The target is the Holliday junction resolvase RecU.

Target sequence: MEVIVMDDSLLGKKAEAKIKEWLDRPQDGYCFDRIPDQMTGFYGSKNICDFTLYIYPNKYYIESKATWQDRFDFSMLTEKQHTGLTEKSKIYGVYGVVIVLFATYKRAIVIDIREINRLIQSGRKSINIKTMDKIGLQYHEIETIPSRKELLDYTGGFQL

Starting minibinder sequence: GLREFAENFLLSLGERVDFDDEEIDLIDEFFSTRDPAEQVRILRELIEALKRRHGGLVDPYERAFERLVQ

Predicted complex (target, then binder):
């Protein structure tokens, strides 16, 4: 157990690793990069997101979030993440997205930052996995299949 | 602390089993409360629910939990 070492969310780190595993699959027309963590303090500024992905002709800026709860609160996005993804999404062919792992359900969904902004403007503060289809949430689901032969599913989750 | 124990426990066990609706609700409740006494009560109830479905697979985690809450 890593109990002794961790002050930070273990789930968040696990989710980031899983998303990397799902998406870091080299092939033609496909470029996946993890944005390195910046040192806090001397050079410290938080990144706008965890990863970038290019699938011709589109570019994705990807933030990963995870929760043990039924809801994803939009407050889990820092101001830098929220505004950064929004600004990137204004460019034609460029998408800012959030991947949310609902850990107890073992489900991961991809949500465009513009859809999150629409929900915020309508007065919502969160997405609840039990009701998200009832409110008409626009999202894609990533299959969490570990098999390498089934990697075709990973790019399907990004067809927004 | 108790929250970190629960995360490690659920990550480890979750790789081997799926959670049912009762267990999911208990997990949601555990992470929604800030009261340490309620956290202990909920986690104990969750461990009992998991034992009913998975038996001895849960025993090492139950023993670790009991040591933590002594």
């Amino acid at each position: 157990m890593e109990v002794i070492v961790m002050d930070d969310s273990l789930l968040g780190k696990k989710a980031e690793a899983k998303i990397k595993e799902w998406l870091d699959r080299p092939q033609d027309g496909y470029c996946f990069d993890r944005i390195p963590d910046q040192m806090t303090g001397f050079y410290g500024s938080k990144n706008i997101c965890d990863f970038t992905l290019y699938i011709y002709p589109n570019k994705y800026y990807i933030e990963s979030k995870a929760t043990w709860q039924d809801r994803f609160d939009f407050s889990m996005l820092t101001e830098k993440q929220h505004t950064g993804l929004t600004e990137k999404s204004k460019i034609y062919g460029v998408y800012g997205v959030v991947i949310v792992l609902f850990a107890t359900y073992k489900r991961a969904i991809v949500i465009d930052i513009r859809e999150i902004n629409r929900l915020i403007q309508s007065g919502r503060k969160s997405i609840n996995i039990k009701t998200m289809d009832k409110i008409g949430l626009q999202y894609h689901e990533i299959e969490t299949i570990p098999s390498r032969k089934e990697l075709l599913d990973y790019t399907g989750g990004f067809q927004l | 602390g108790l929250r970190e124990f629960a995360e490690n426990f659920l990550l480890s066990l979750g790789e081997r089993v799926d959670f049912d609706d009762e267990e999911i609700d208990l997990i949601d409740e555990f992470f929604s409360t800030r009261d340490p006494a309620e956290q202990v009560r909920i986690l104990r109830e969750l461990i009992e629910a998991l034992k009913r479905r998975h038996g001895g697979l849960v025993d090492p985690y139950e023993r670790a939990f009991e040591r933590l809450v002594q």

All structures here are computed, so every effect on binding is a prediction rather than a measurement.

The first mutant changes the binder's glycine 14 to alanine, isoleucine 24 to valine, isoleucine 27 to leucine and aspartate 28 to leucine. Its predicted recognition of RecU is far poorer than the starting design's. Originally, the Gly14 backbone hydrogen-bonds to target Lys106, the isoleucines of helix 2 together cover target Trp68, Thr104 and Tyr105, and Asp28 hydrogen-bonds to the backbone of target Asp70. A leucine side chain cannot make that last bond, but the mutant has no reliable bound structure to confirm a cause.

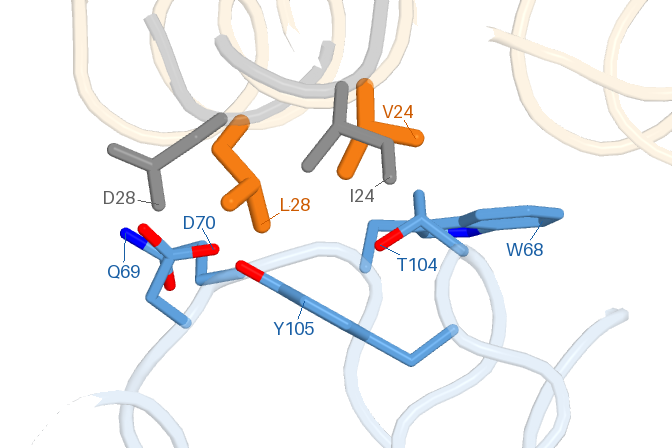
Aspartate 28 to leucine and isoleucine 24 to valine, overlaid on the earlier pose, with old side chains gray, new ones orange, and target residues including Asp70, Thr104 and Tyr105 blue. These views use one predicted model apiece and draw its polar contacts as dashes; only those that persist from model to model count as bonds in the text.

Next, take glutamate 7 to glycine, leucine 10 to isoleucine, aspartate 18 to serine and aspartate 25 to leucine. The predicted effect is strongly unfavorable. In the starting binder, Glu7 and Leu10 rest against target Trp68, while Asp18 and Asp25 form salt bridges with target Lys106 and Lys130, respectively. The mutant's placement is uncertain, plausibly because both lysines lose their charged partners.

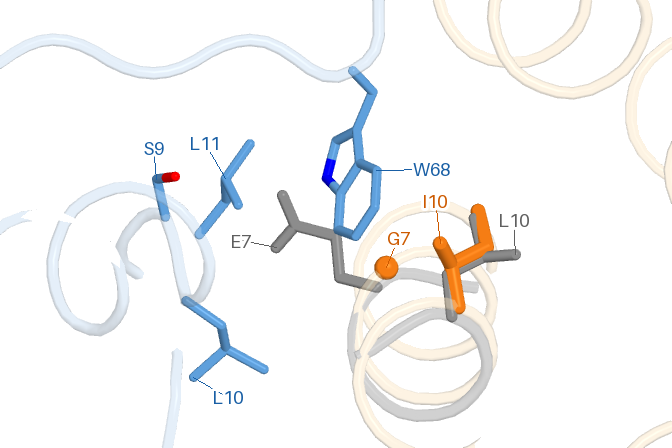
Glutamate 7 to glycine and leucine 10 to isoleucine, overlaid on the earlier pose near target Leu10 and Trp68.

Under aspartate 18 to alanine and isoleucine 24 to alanine, computed affinity moves sharply downward. Alanine offers neither the charge that pairs with target Lys106 nor the bulk that covers target Thr104 and Tyr105. Either loss could explain why no convincing complex emerges.

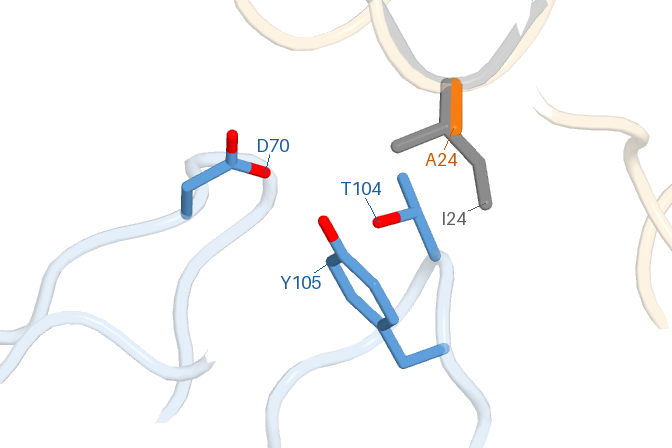
Isoleucine 24 to alanine, overlaid on the earlier pose near target Thr104 and Tyr105.

The set of glutamate 4 to glycine, glutamate 7 to tyrosine, serine 12 to threonine and glutamate 15 to tyrosine is predicted to greatly underperform the starting design. Binder Glu4 and Ser12 only graze RecU, but Glu7 hydrogen-bonds to target Trp68 and Glu15 pairs with target Lys14. The new contacts are unclear, though losing that salt bridge may hurt, and glycine may loosen helix 1.

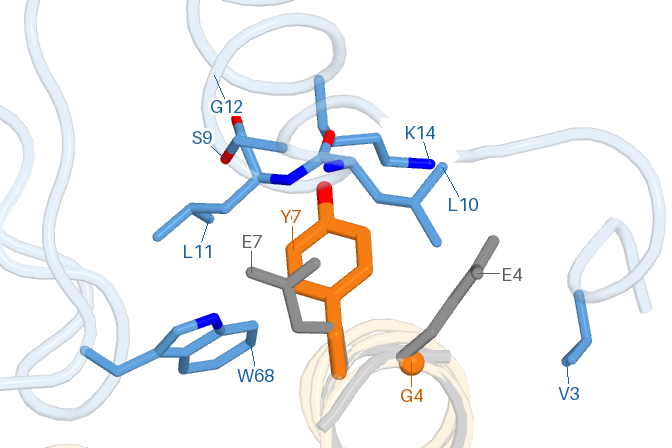
Glutamate 7 to tyrosine and glutamate 4 to glycine, overlaid on the earlier pose near target Leu10, Lys14 and Trp68.

With glutamate 4 to arginine, isoleucine 24 to arginine, aspartate 28 to asparagine and alanine 64 to glutamate, predicted recognition improves. This becomes the best design so far, and all four mutations carry forward.

The binder's Asp28 holds a negative charge beside target Asp70. Asparagine has nearly the same shape and keeps the hydrogen bond to that residue's backbone, but is neutral, which probably relieves repulsion. Binder Arg24 lies against target Thr104 and Tyr105 as isoleucine does, a reminder that a long charged side chain can also pack. Position 4 trades a faint contact with target Met6 for one with target Leu10, position 64 has no stable partner before or after, and binder Phe31 loses its packing against target Gln69. Charge relief is an attractive explanation, but no mutation is tested alone.

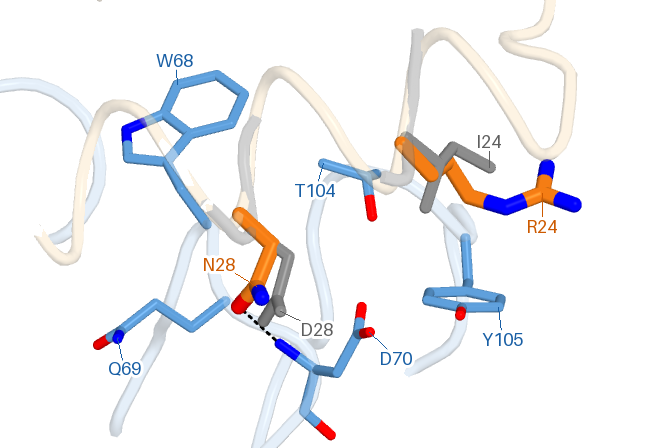
Aspartate 28 to asparagine and isoleucine 24 to arginine, with target Gln69, Asp70, Thr104 and Tyr105.

Now consider arginine 3 to isoleucine, glutamate 7 to serine, arginine 24 to methionine and asparagine 28 to tyrosine. For modeled binding, the combination is highly unfavorable. Binder Arg3 has no lasting contact to lose, whereas Glu7 hydrogen-bonds to target Ser9, Trp68 and the Leu10 backbone. Tyrosine may be too bulky for the site beside target Gln69 and Asp70, although the complex is too uncertain to show this.

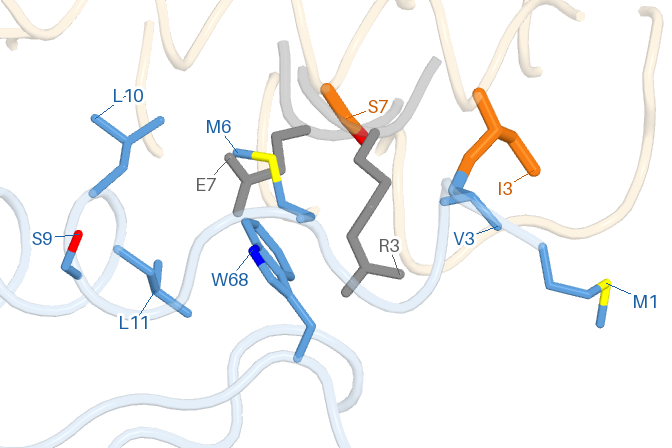
Glutamate 7 to serine and arginine 3 to isoleucine, with target Met6, Ser9, Leu10 and Trp68.

Under glutamate 7 to leucine, leucine 10 to serine, aspartate 18 to glutamate and phenylalanine 31 to histidine, expected affinity falls steeply. Binder Leu10 and Phe31 both contact target Trp68, and polar replacements probably suit its broad ring less well. Glutamate preserves the charge at position 18 but lengthens its reach. Without a dependable structure, these remain possibilities.

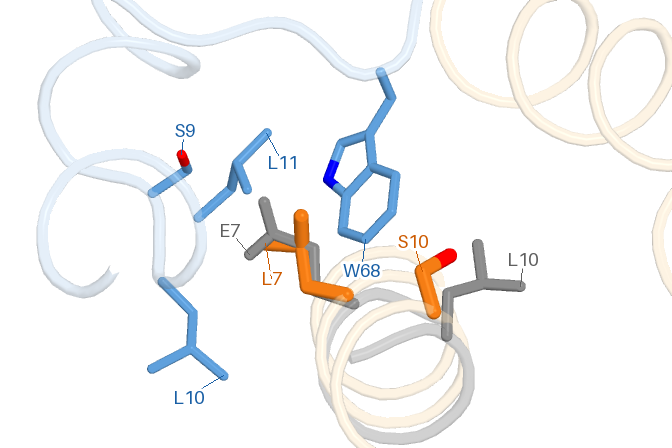
Glutamate 7 to leucine and leucine 10 to serine, overlaid on the earlier pose near target Ser9 and Trp68.

A mutant combining aspartate 18 to proline, arginine 24 to isoleucine, asparagine 28 to aspartate and glutamate 45 to proline is predicted to trail the best design so far by a wide margin. The salt bridge to target Lys106 dwindles to a glancing contact, and a negative charge returns beside target Asp70. Binder Ile24 still meets target Thr104 and Tyr105, but the binder shifts and its Leu11 leaves target Lys14. Position 45 has no stable target contact, yet proline there could distort helix 3.

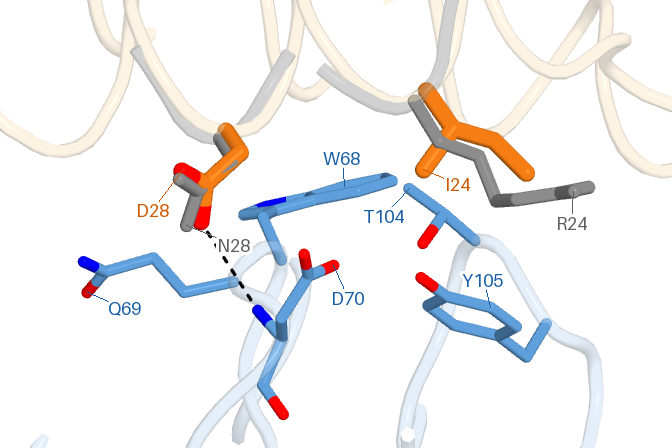
Asparagine 28 to aspartate and arginine 24 to isoleucine, with target Asp70, Thr104 and Tyr105.

With arginine 4 to histidine, glutamate 7 to lysine, asparagine 28 to glutamine and serine 32 to alanine, computed recognition is much poorer. Alanine lacks the hydroxyl of binder Ser32, a hydrogen-bonding partner of target Gln69, and glutamine may overshoot the backbone of target Asp70. Position 7 also reverses charge. The mutant cannot be placed reliably, so the cause stays open.

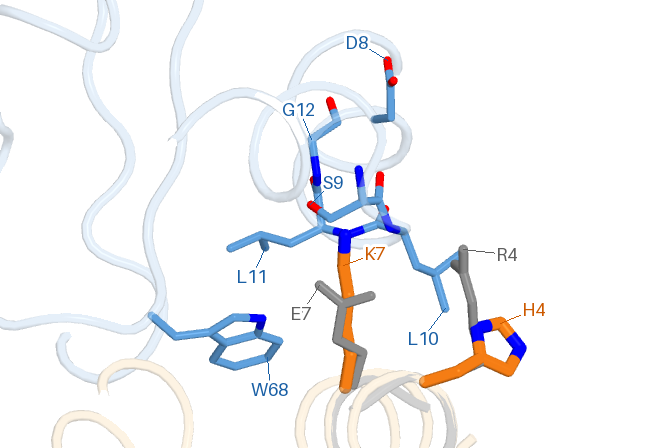
Glutamate 7 to lysine and arginine 4 to histidine, overlaid on the earlier pose near target Ser9, Leu10 and Trp68.

Take asparagine 8 to lysine, arginine 16 to glutamine, aspartate 21 to glutamate and asparagine 28 to serine. Together they have essentially no predicted effect and are not kept. Binder Lys8 turns a light touch on target Leu10 into packing, Glu21 newly brushes target Lys130, and position 16 remains without a steady partner. Binder Ser28 stops packing against target Asp70 but retains the bond to its backbone, suggesting that another small, neutral, polar residue can serve here.

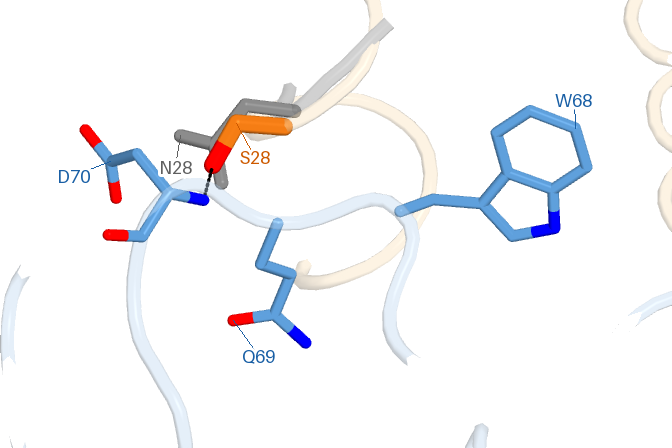
Asparagine 28 to serine, with target Trp68, Gln69 and Asp70.

Under glycine 14 to aspartate and asparagine 28 to proline, modeled affinity drops sharply. Binder Asp14 keeps the backbone bond to target Lys106 and adds a salt bridge with target Lys18. However, binder Pro28, now against target Gln69 and Thr104, cannot hydrogen-bond to target Asp70, and binder Ser32 loses its bond to Gln69. Proline may disturb helix 2, or position 14 may need glycine's flexibility. An extra salt bridge does not guarantee a better design.

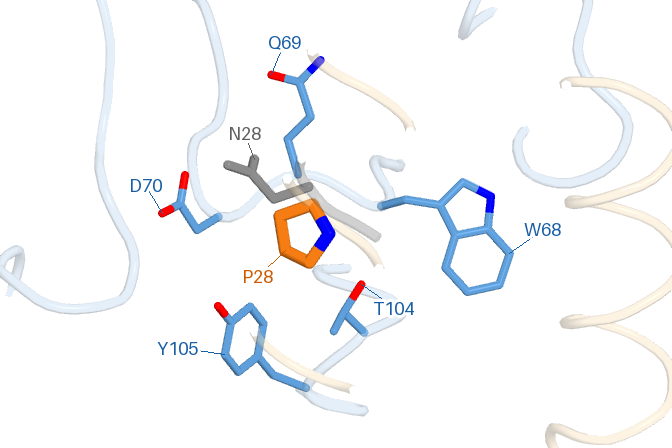
Asparagine 28 to proline, with target Gln69, Asp70 and Thr104.

The set of arginine 4 to glutamate, leucine 10 to alanine, arginine 24 to isoleucine and asparagine 28 to serine is predicted to underperform the best design so far. Binder Ala10 still meets target Trp68, presumably covering less of it, and Ile24 keeps arginine's partners. Position 4 loses its faint contact, and binder Ser28 bonds to target Gln69 instead of Asp70. Indirect losses may also matter: binder Glu7 gives up its bond to target Trp68, and binder Asp25 its bridge to target Lys130.

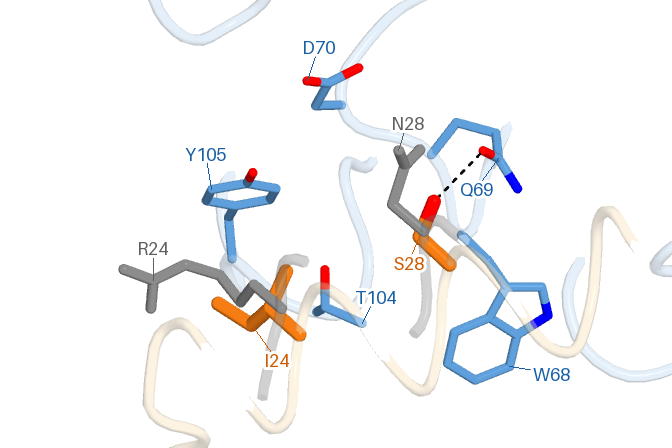
Asparagine 28 to serine and arginine 24 to isoleucine, with target Gln69, Asp70, Thr104 and Tyr105.

With glutamate 7 to serine and asparagine 8 to lysine, predicted recognition improves, and both mutations join the best design so far. Binder Ser7 keeps only the hydrogen bond to target Trp68, while Lys8 settles against target Leu10, which asparagine merely grazes. Lysine's long hydrocarbon stem may replace the packing that glutamate supplied. Still, hydrogen bonds are lost, so the contacts do not fully explain the gain. Each mutation has already appeared in a mutant that brings no improvement, which shows why a group's result cannot be assigned to every member.

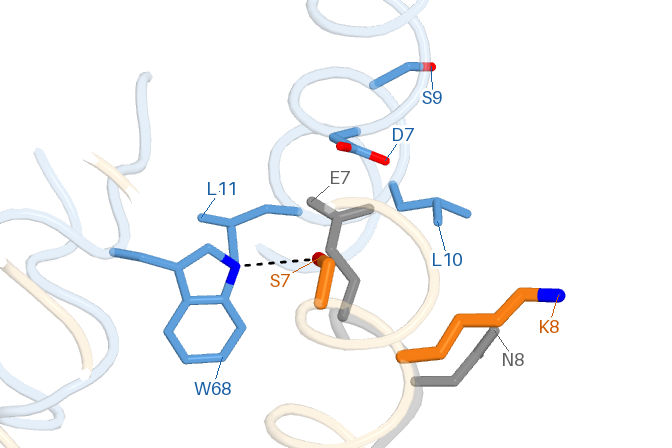
Glutamate 7 to serine and asparagine 8 to lysine, with target Ser9, Leu10 and Trp68.

Next come aspartate 18 to serine and serine 32 to glycine. Their computed effect is strongly unfavorable. One removes the charge facing target Lys106, and the other removes the hydroxyl near target Gln69 and may weaken helix 2. No trustworthy complex results, and either change could be responsible.

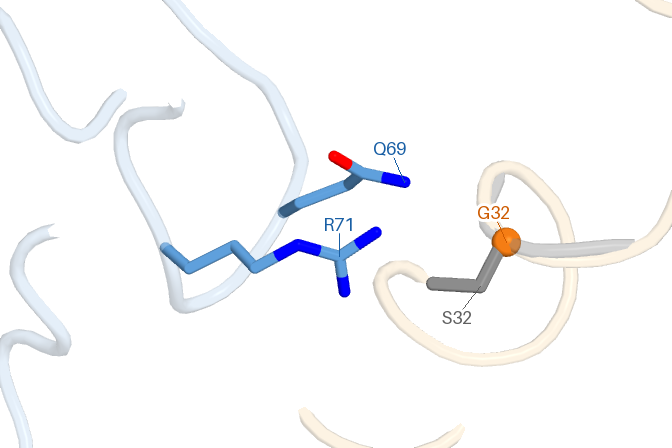
Serine 32 to glycine, overlaid on the earlier pose near target Gln69 and Arg71.

Under arginine 4 to tyrosine, leucine 11 to methionine, glycine 14 to serine and asparagine 28 to glutamate, predicted affinity moves far downward. Binder Leu11 nestles among target Leu11, Lys14 and Trp68, where flexible methionine may fit less well, and glutamate would restore negative charge near target Asp70. The backbone bonds from positions 4 and 14 to target Asp7 and Lys106 may also suffer, but the new arrangement is unresolved.

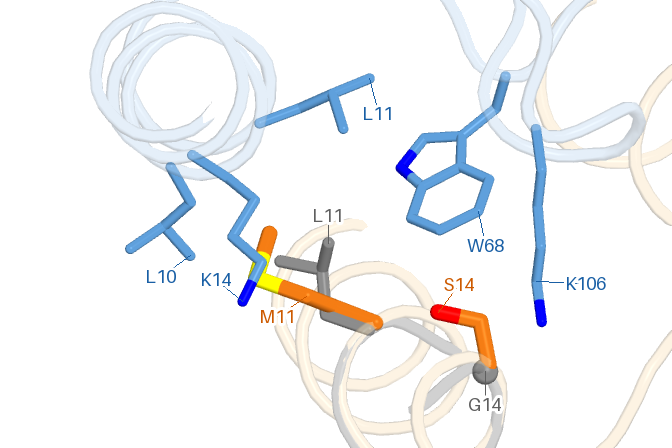
Leucine 11 to methionine and glycine 14 to serine, overlaid on the earlier pose near target Lys14, Trp68 and Lys106.

Pairing serine 7 to leucine with serine 32 to threonine gives a mutant expected to fall far short of the best design so far. Leucine's side chain cannot hydrogen-bond to target Trp68. Threonine keeps a hydroxyl for target Gln69, but its branching may crowd the site or strain the helix. Lacking a credible bound model, we cannot separate these effects.

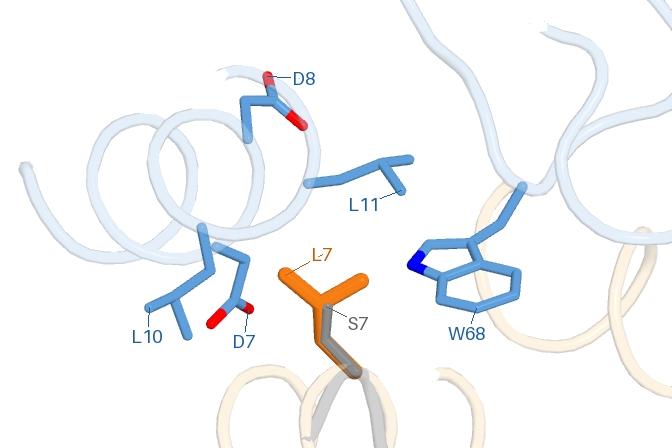
Serine 7 to leucine, overlaid on the earlier pose near target Leu10, Leu11 and Trp68.

The best design overall carries glutamate 4 to arginine, glutamate 7 to serine, asparagine 8 to lysine, isoleucine 24 to arginine, aspartate 28 to asparagine and alanine 64 to glutamate. It is predicted to bind far better than the starting design, and its interface is modeled with confidence.

Final sequence: GLRRFASKFLLSLGERVDFDDEERDLINEFFSTRDPAEQVRILRELIEALKRRHGGLVDPYEREFERLVQ

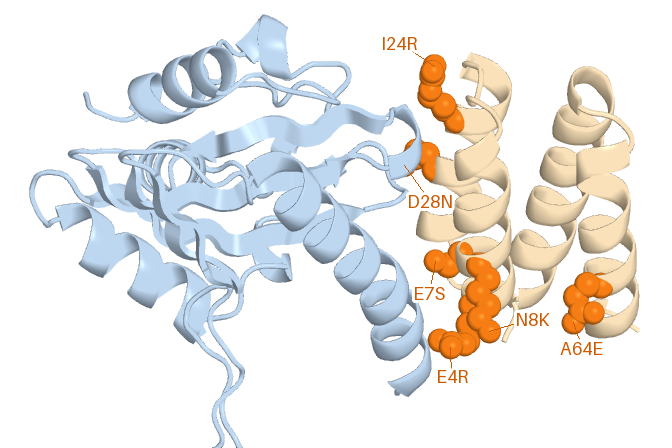
The final complex, with the target pale blue, the binder pale orange and side chains that differ from the start as orange spheres.

Because mutations always come in groups, preferences at single positions are inferences. The predictions favor a binder that surrounds target Trp68 with hydrophobic side chains at positions 10, 11, 27 and 31, plus a hydrogen-bonding serine at 7. Long side chains, Lys8 and Arg24, supply packing against target Leu10 and against target Thr104 and Tyr105, respectively. Acidic residues at binder positions 15, 18 and 25 pair with target Lys14, Lys106 and Lys130, and the backbones of binder Gly14 and Val17 also hold Lys106. Along target Gln69 and Asp70, the favored residues are compact, neutral and polar: asparagine, or perhaps serine, at 28 and serine at 32.

The predictions argue against negative charge, bulk or proline at binder position 28, against replacing Gly14, Asp18 or Ser32 even conservatively, and against thinning the hydrophobic cover on target Trp68.